Engineer: The target is the bacterial putative septation protein SpoVG: MEITEVRIKRFEDPQGKLMGFASVTFDGCFVVHNLRIVSGEKGVFVAMPSRQLPNNKFVDVAHPVTNEMRAKIQQAVLRQFEQTKSDPPKETPPPAEPSH

The starting minibinder is: SEEENRERAFLQYLYIGAMLKFIAKELPNSKAAKRALELFRKAFGSSSEEIRKKMKEKKVDLNRLMYLATQILFSDGKDIEKIVAELEKLLNQ

Analyst: All structures and binding effects here come from model predictions, not from experimental measurement.

Engineer: The first trial is L73F, in the binder's helix 4. What happens?

Analyst: It is predicted to impair binding. The leucine lies against the target's K9 and F21, while phenylalanine keeps only F21. The pose shifts, and despite new contacts elsewhere, the binder's neighbouring F74 loses both of those target residues. The rigid ring may crowd this patch, so the starting design remains the reference.

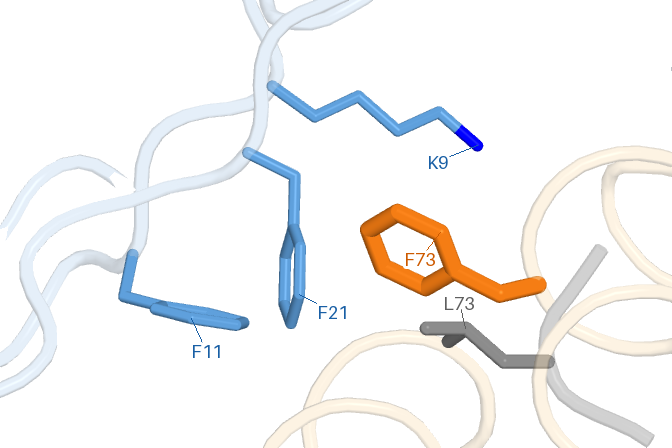
L73F with the old side chain in gray, the new one in orange, and target residues K9, F11 and F21 in blue. These views use one predicted model apiece and draw its polar contacts as dashes; the discussion ignores those that don't recur across predictions.

Engineer: What about M66H, on the same helix?

Analyst: Binding is predicted to weaken. Methionine just grazes the target's N34, and histidine only brushes N34 and S50. The binder shifts, gaining hydrogen bonds elsewhere but pulling its M19 off target F21 and its F22 off target F11. Those hydrophobic contacts may be worth more than their replacements.

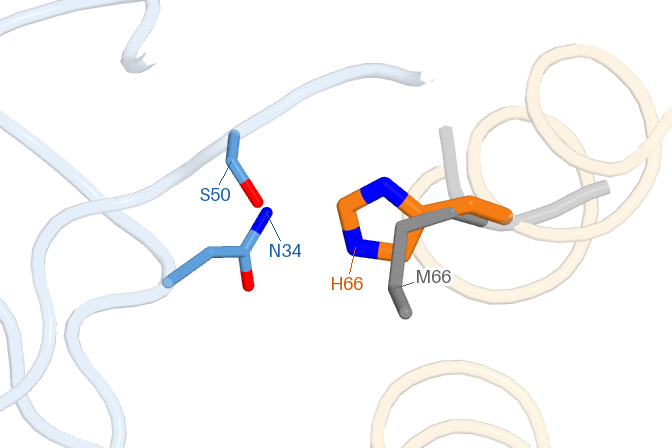
M66H beside target residues N34 and S50.

Engineer: And Q12N together with M19F, in helix 1?

Analyst: The pair is predicted to impair binding severely. In the reference, binder Q12 rests against target F58 and binder M19 against target F21. With the shorter amide and the bulkier ring, no reliable bound arrangement emerges, so there are no new contacts to interpret. Either edit could be responsible.

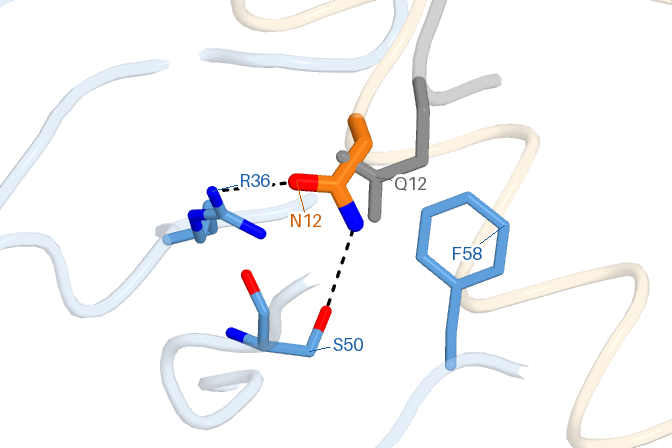
Q12N near target residues R36, S50 and F58.

Engineer: How does L62Y fare, in helix 4?

Analyst: It brings a large predicted loss of binding. The leucine makes only glancing contact with the target's Q52 and F58, yet tyrosine leaves the binder's placement uncertain. Perhaps the ring has no room, since light contact need not mean spare space.

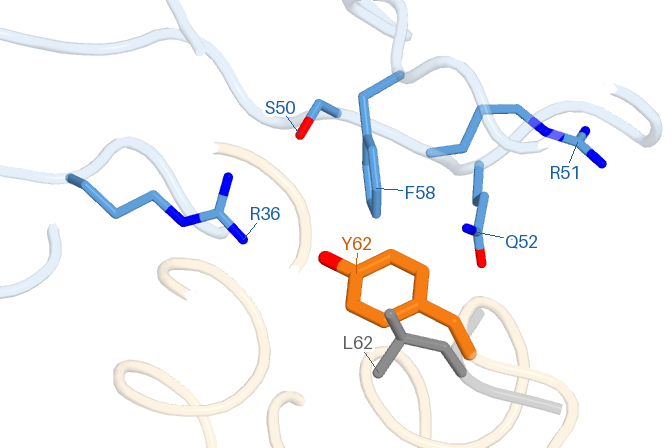
L62Y among target residues R36, S50, R51, Q52 and F58.

Engineer: What do A18L and F22Y do together in helix 1?

Analyst: They are predicted to improve binding. Leucine keeps alanine's contact with target F11 and extends to D13 in the same loop. Tyrosine holds the target's K9 and F11, as phenylalanine did, but lets go of R10. Fuller coverage of that loop could explain the gain, though neither edit can be credited alone. Both enter the reference.

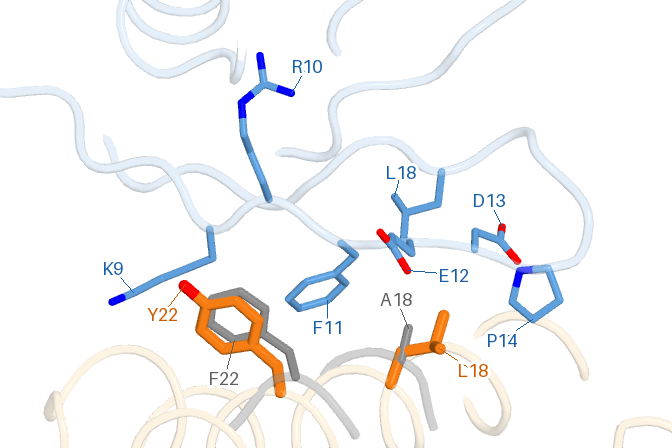
A18L and F22Y near target residues K9, R10, F11 and D13.

Engineer: Suppose helix 1 takes A9L.

Analyst: Predicted binding gets worse. Alanine sits snugly against the target's F58, whereas leucine only skims F58 and Q52. Binder L62 gains contact with F58, but binder N5 loses target N56. A larger side chain seems to prevent close approach here.

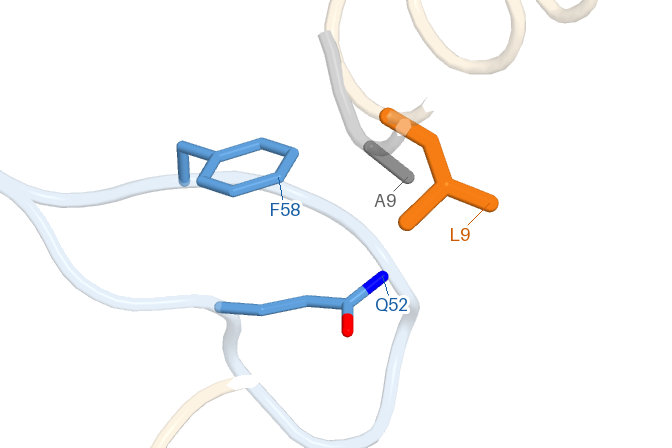
A9L beside target residues Q52 and F58.

Engineer: What comes of Y15M, midway along that helix?

Analyst: This edit is predicted to impair binding. Methionine retains tyrosine's contacts with the target's L18, F21 and R36 and adds F11 and N34. Elsewhere, though, binder Y22 loses target F11, binder T70 loses target H33, and binder F74 loses its backbone hydrogen bond to target R7. These losses may outweigh the gains.

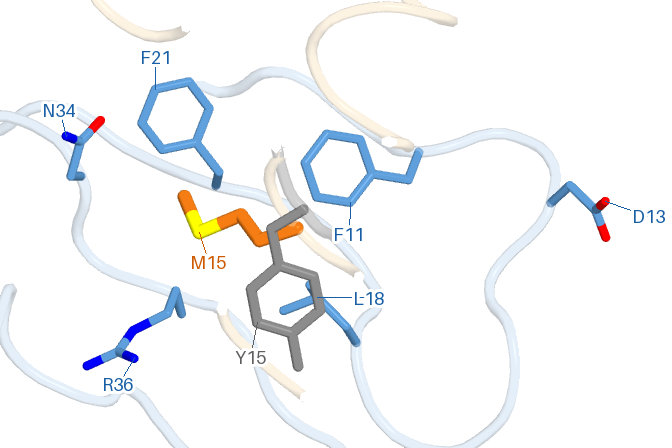
Y15M among target residues F11, L18, F21, N34 and R36.

Engineer: And N63Y, in helix 4?

Analyst: The prediction is weaker binding. Asparagine lies along the target's R51 and Q52 and hydrogen bonds to the Q52 backbone. Tyrosine touches R51 and V61 but gives up Q52, bond included. A short amide appears better matched to that exposed strand backbone.

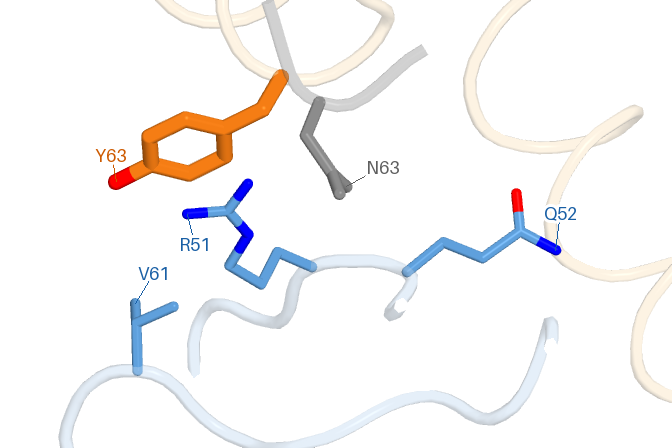
N63Y with target residues R51, Q52 and V61.

Engineer: How about N5L with A9H, near the start of helix 1?

Analyst: Together they are predicted to impair binding. Leucine keeps asparagine's contact with target K57 but drops N56. Histidine trades alanine's contact with target F58 for a hydrogen bond to Q52, and binder F74 comes away from target R7. Bulk at binder position 9 may again be a problem, but the two effects can't be separated.

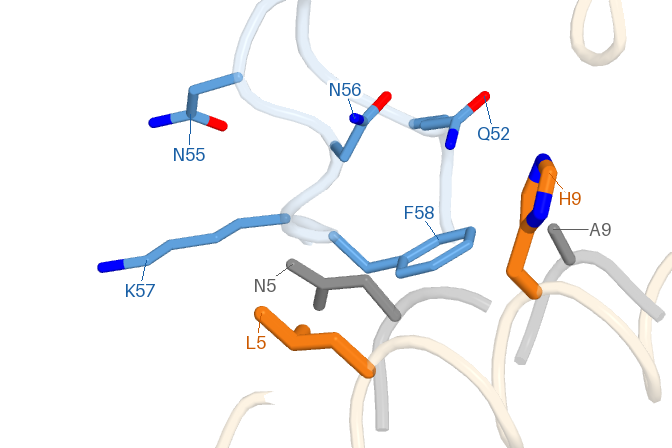
N5L and A9H near target residues Q52, N56, K57 and F58.

Engineer: What does R8W do, also in helix 1?

Analyst: Predicted binding stays about the same. Arginine touches target F58 but sits near the like charge of target R36. Tryptophan removes that charge, keeps F58 and adds A47. However, the pose shifts, and the binder's L18, M19 and Y22 lose contact with the target's D13, F21 and F11, respectively. Gains and losses may cancel, and the reference keeps arginine.

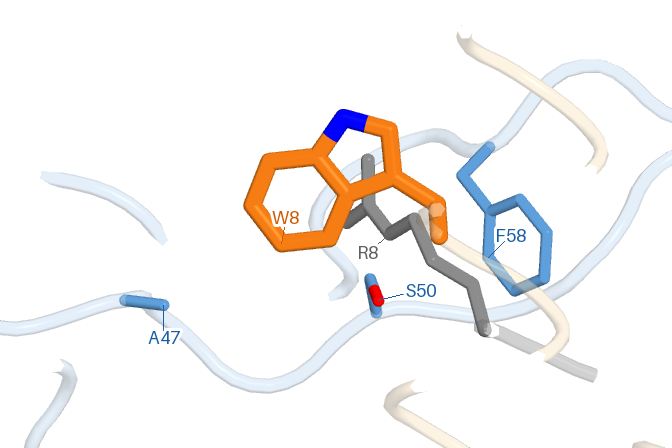
R8W beside target residues A47, S50 and F58.

Engineer: Back in helix 4, what about M66F?

Analyst: It is predicted to impair binding. Phenylalanine settles against the target's F21 and N34, where methionine hardly reaches N34. The added contact doesn't explain the result, but neither ring tried at this position does as well as the flexible methionine.

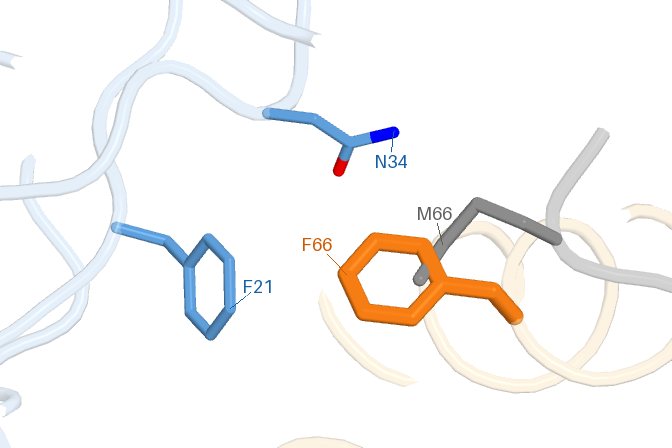
M66F with target residues F21 and N34.

Engineer: And Y15E in helix 1?

Analyst: Binding is predicted to improve. Glutamate preserves tyrosine's contacts with the target's L18, F21 and R36 and adds a salt bridge to R36. Binder Q12 also gains a hydrogen bond to the backbone of target S50, although binder F74 loses its packing against target R7. Charge pairing with the contacts intact is the likely benefit, and the edit joins the reference.

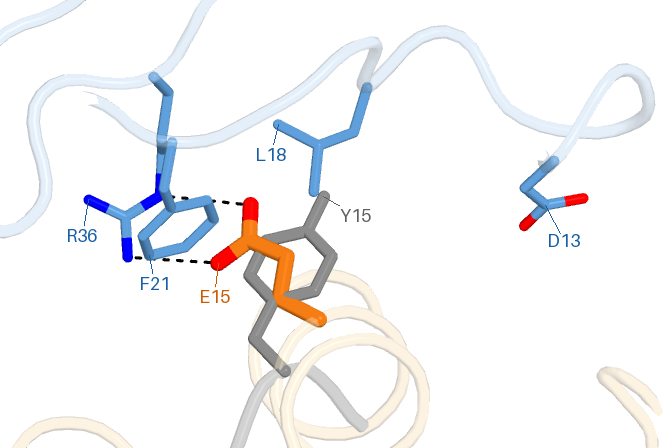
Y15E among target residues D13, L18, F21 and R36.

Engineer: What happens with N5H and R8F on that helix?

Analyst: The combination is predicted to weaken binding. Histidine touches the target's N56 and K57 just as asparagine does, and phenylalanine meets target F58 as arginine does. Meanwhile, binder Q12 loses its bond to the target's S50 backbone, and binder L73 loses target F21. The cost may be indirect, and can't be assigned to either edit.

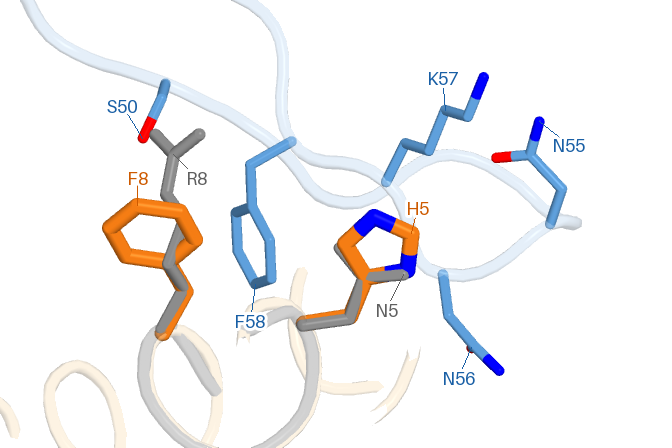
N5H and R8F near target residues S50, N56, K57 and F58.

Engineer: Suppose the new glutamate changes again, with E15V.

Analyst: Predicted binding falls sharply. Valine keeps only target L18, losing F21 and R36 along with the salt bridge. Binder Q12 picks up a hydrogen bond to target S50, apparently with little benefit. Short and uncharged, valine seems to lack both the reach and the charge that suit this site.

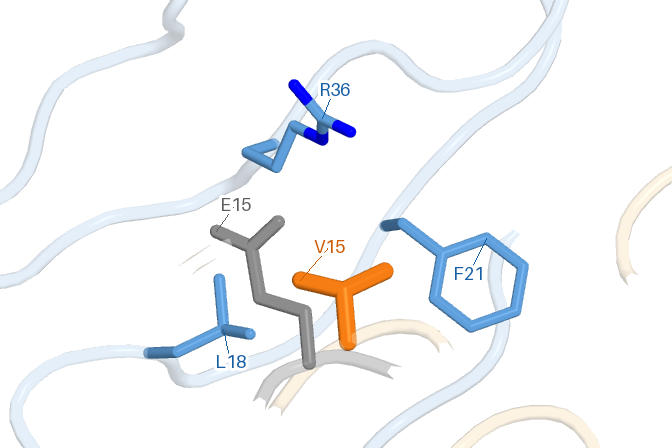
E15V with target residues L18, F21 and R36.

Engineer: How does R8W fare now that the reference carries E15?

Analyst: Here it is predicted to impair binding. Tryptophan touches only target F58, like the arginine it replaces, and binder Q12 exchanges its bond to the target's S50 backbone for one to the side chain. The contacts explain little. Possibly, with binder E15 paired to target R36, there is no repulsion left to relieve.

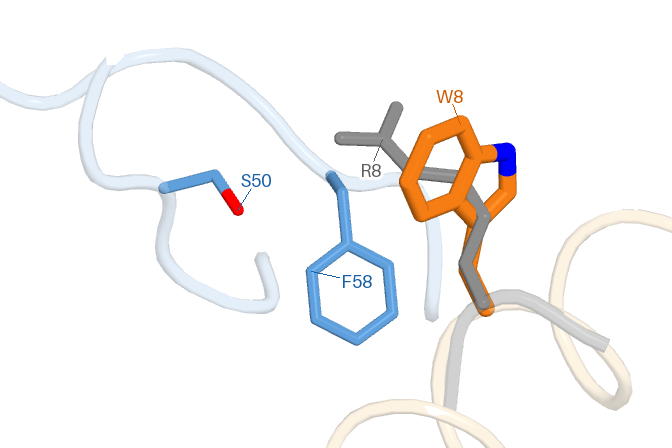
R8W beside target residues S50 and F58.

Engineer: What about F74W, in helix 4?

Analyst: It is predicted to improve binding. Phenylalanine covers the target's K9, A22, S23 and H33, with a backbone hydrogen bond to R7. Tryptophan lacks that bond but spans the same residues, lies against R7 and F21, and hydrogen bonds to N34. Binder K25 also forms a salt bridge with target E12, and binder Q12 bonds to the side chain of target S50. A broad ring with a hydrogen bond donor seems to suit this partly polar strand surface, and it goes into the reference.

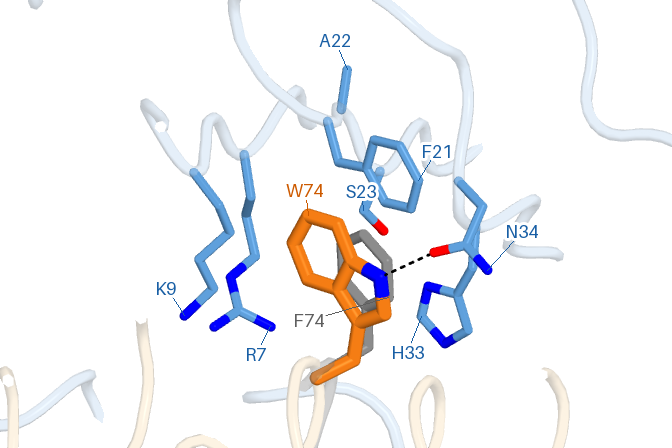
F74W against target residues R7, K9, F21, A22, S23, H33 and N34.

Engineer: And A9S, in helix 1?

Analyst: Predicted binding is essentially unchanged. Serine swaps alanine's contact with target F58 for a hydrogen bond to Q52, while binder Q12 loses its bond to the side chain of target S50. Small size may be what makes serine tolerable. The reference keeps alanine.

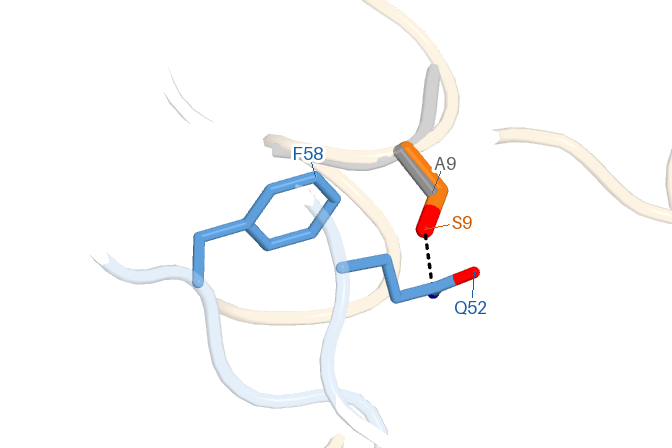
A9S beside target residues Q52 and F58.

Engineer: Which design is best overall?

Analyst: The one carrying Y15E, A18L, F22Y and F74W. It is predicted to bind far better than the start, with a confidently modelled interface. Its sequence is: SEEENRERAFLQYLEIGLMLKYIAKELPNSKAAKRALELFRKAFGSSSEEIRKKMKEKKVDLNRLMYLATQILWSDGKDIEKIVAELEKLLNQ

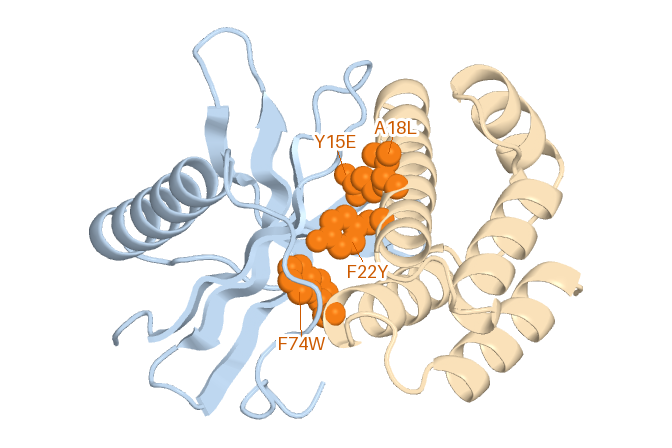
The final complex, with the target in pale blue, the binder in pale orange, and side chains that differ from the start as orange spheres.

Engineer: So what does this target want from a binder?

Analyst: The predictions favor hydrophobic coverage of the target's F11 and F21, bordered by matching charges. On binder helix 1, L18 and Y22, favored as a pair, join M19 around target F11. Binder position 15 does best with glutamate, which reaches target F21 and pairs with R36. On helix 4, the predictions favor leucine at 73 and tryptophan at 74 over the target's strands. Binder D76 pairs with target R7 and K9, and binder K25 with target E12, though neither binder position is varied.

Around target F58, the predictions favor a small residue at binder position 9, alanine or serine, with R8, Q12 and L62 retained. The binder's amides supply hydrogen bonds, Q12 to target S50 and N63 to the backbone of target Q52.

They disfavor the rings tried at binder positions 62, 63, 66 and 73, bulk at 9, valine or methionine at 15, and Q12N combined with M19F. Rings at 8 bring no predicted gain. An added contact tends to help predicted binding only when the rest of the interface stays largely in place.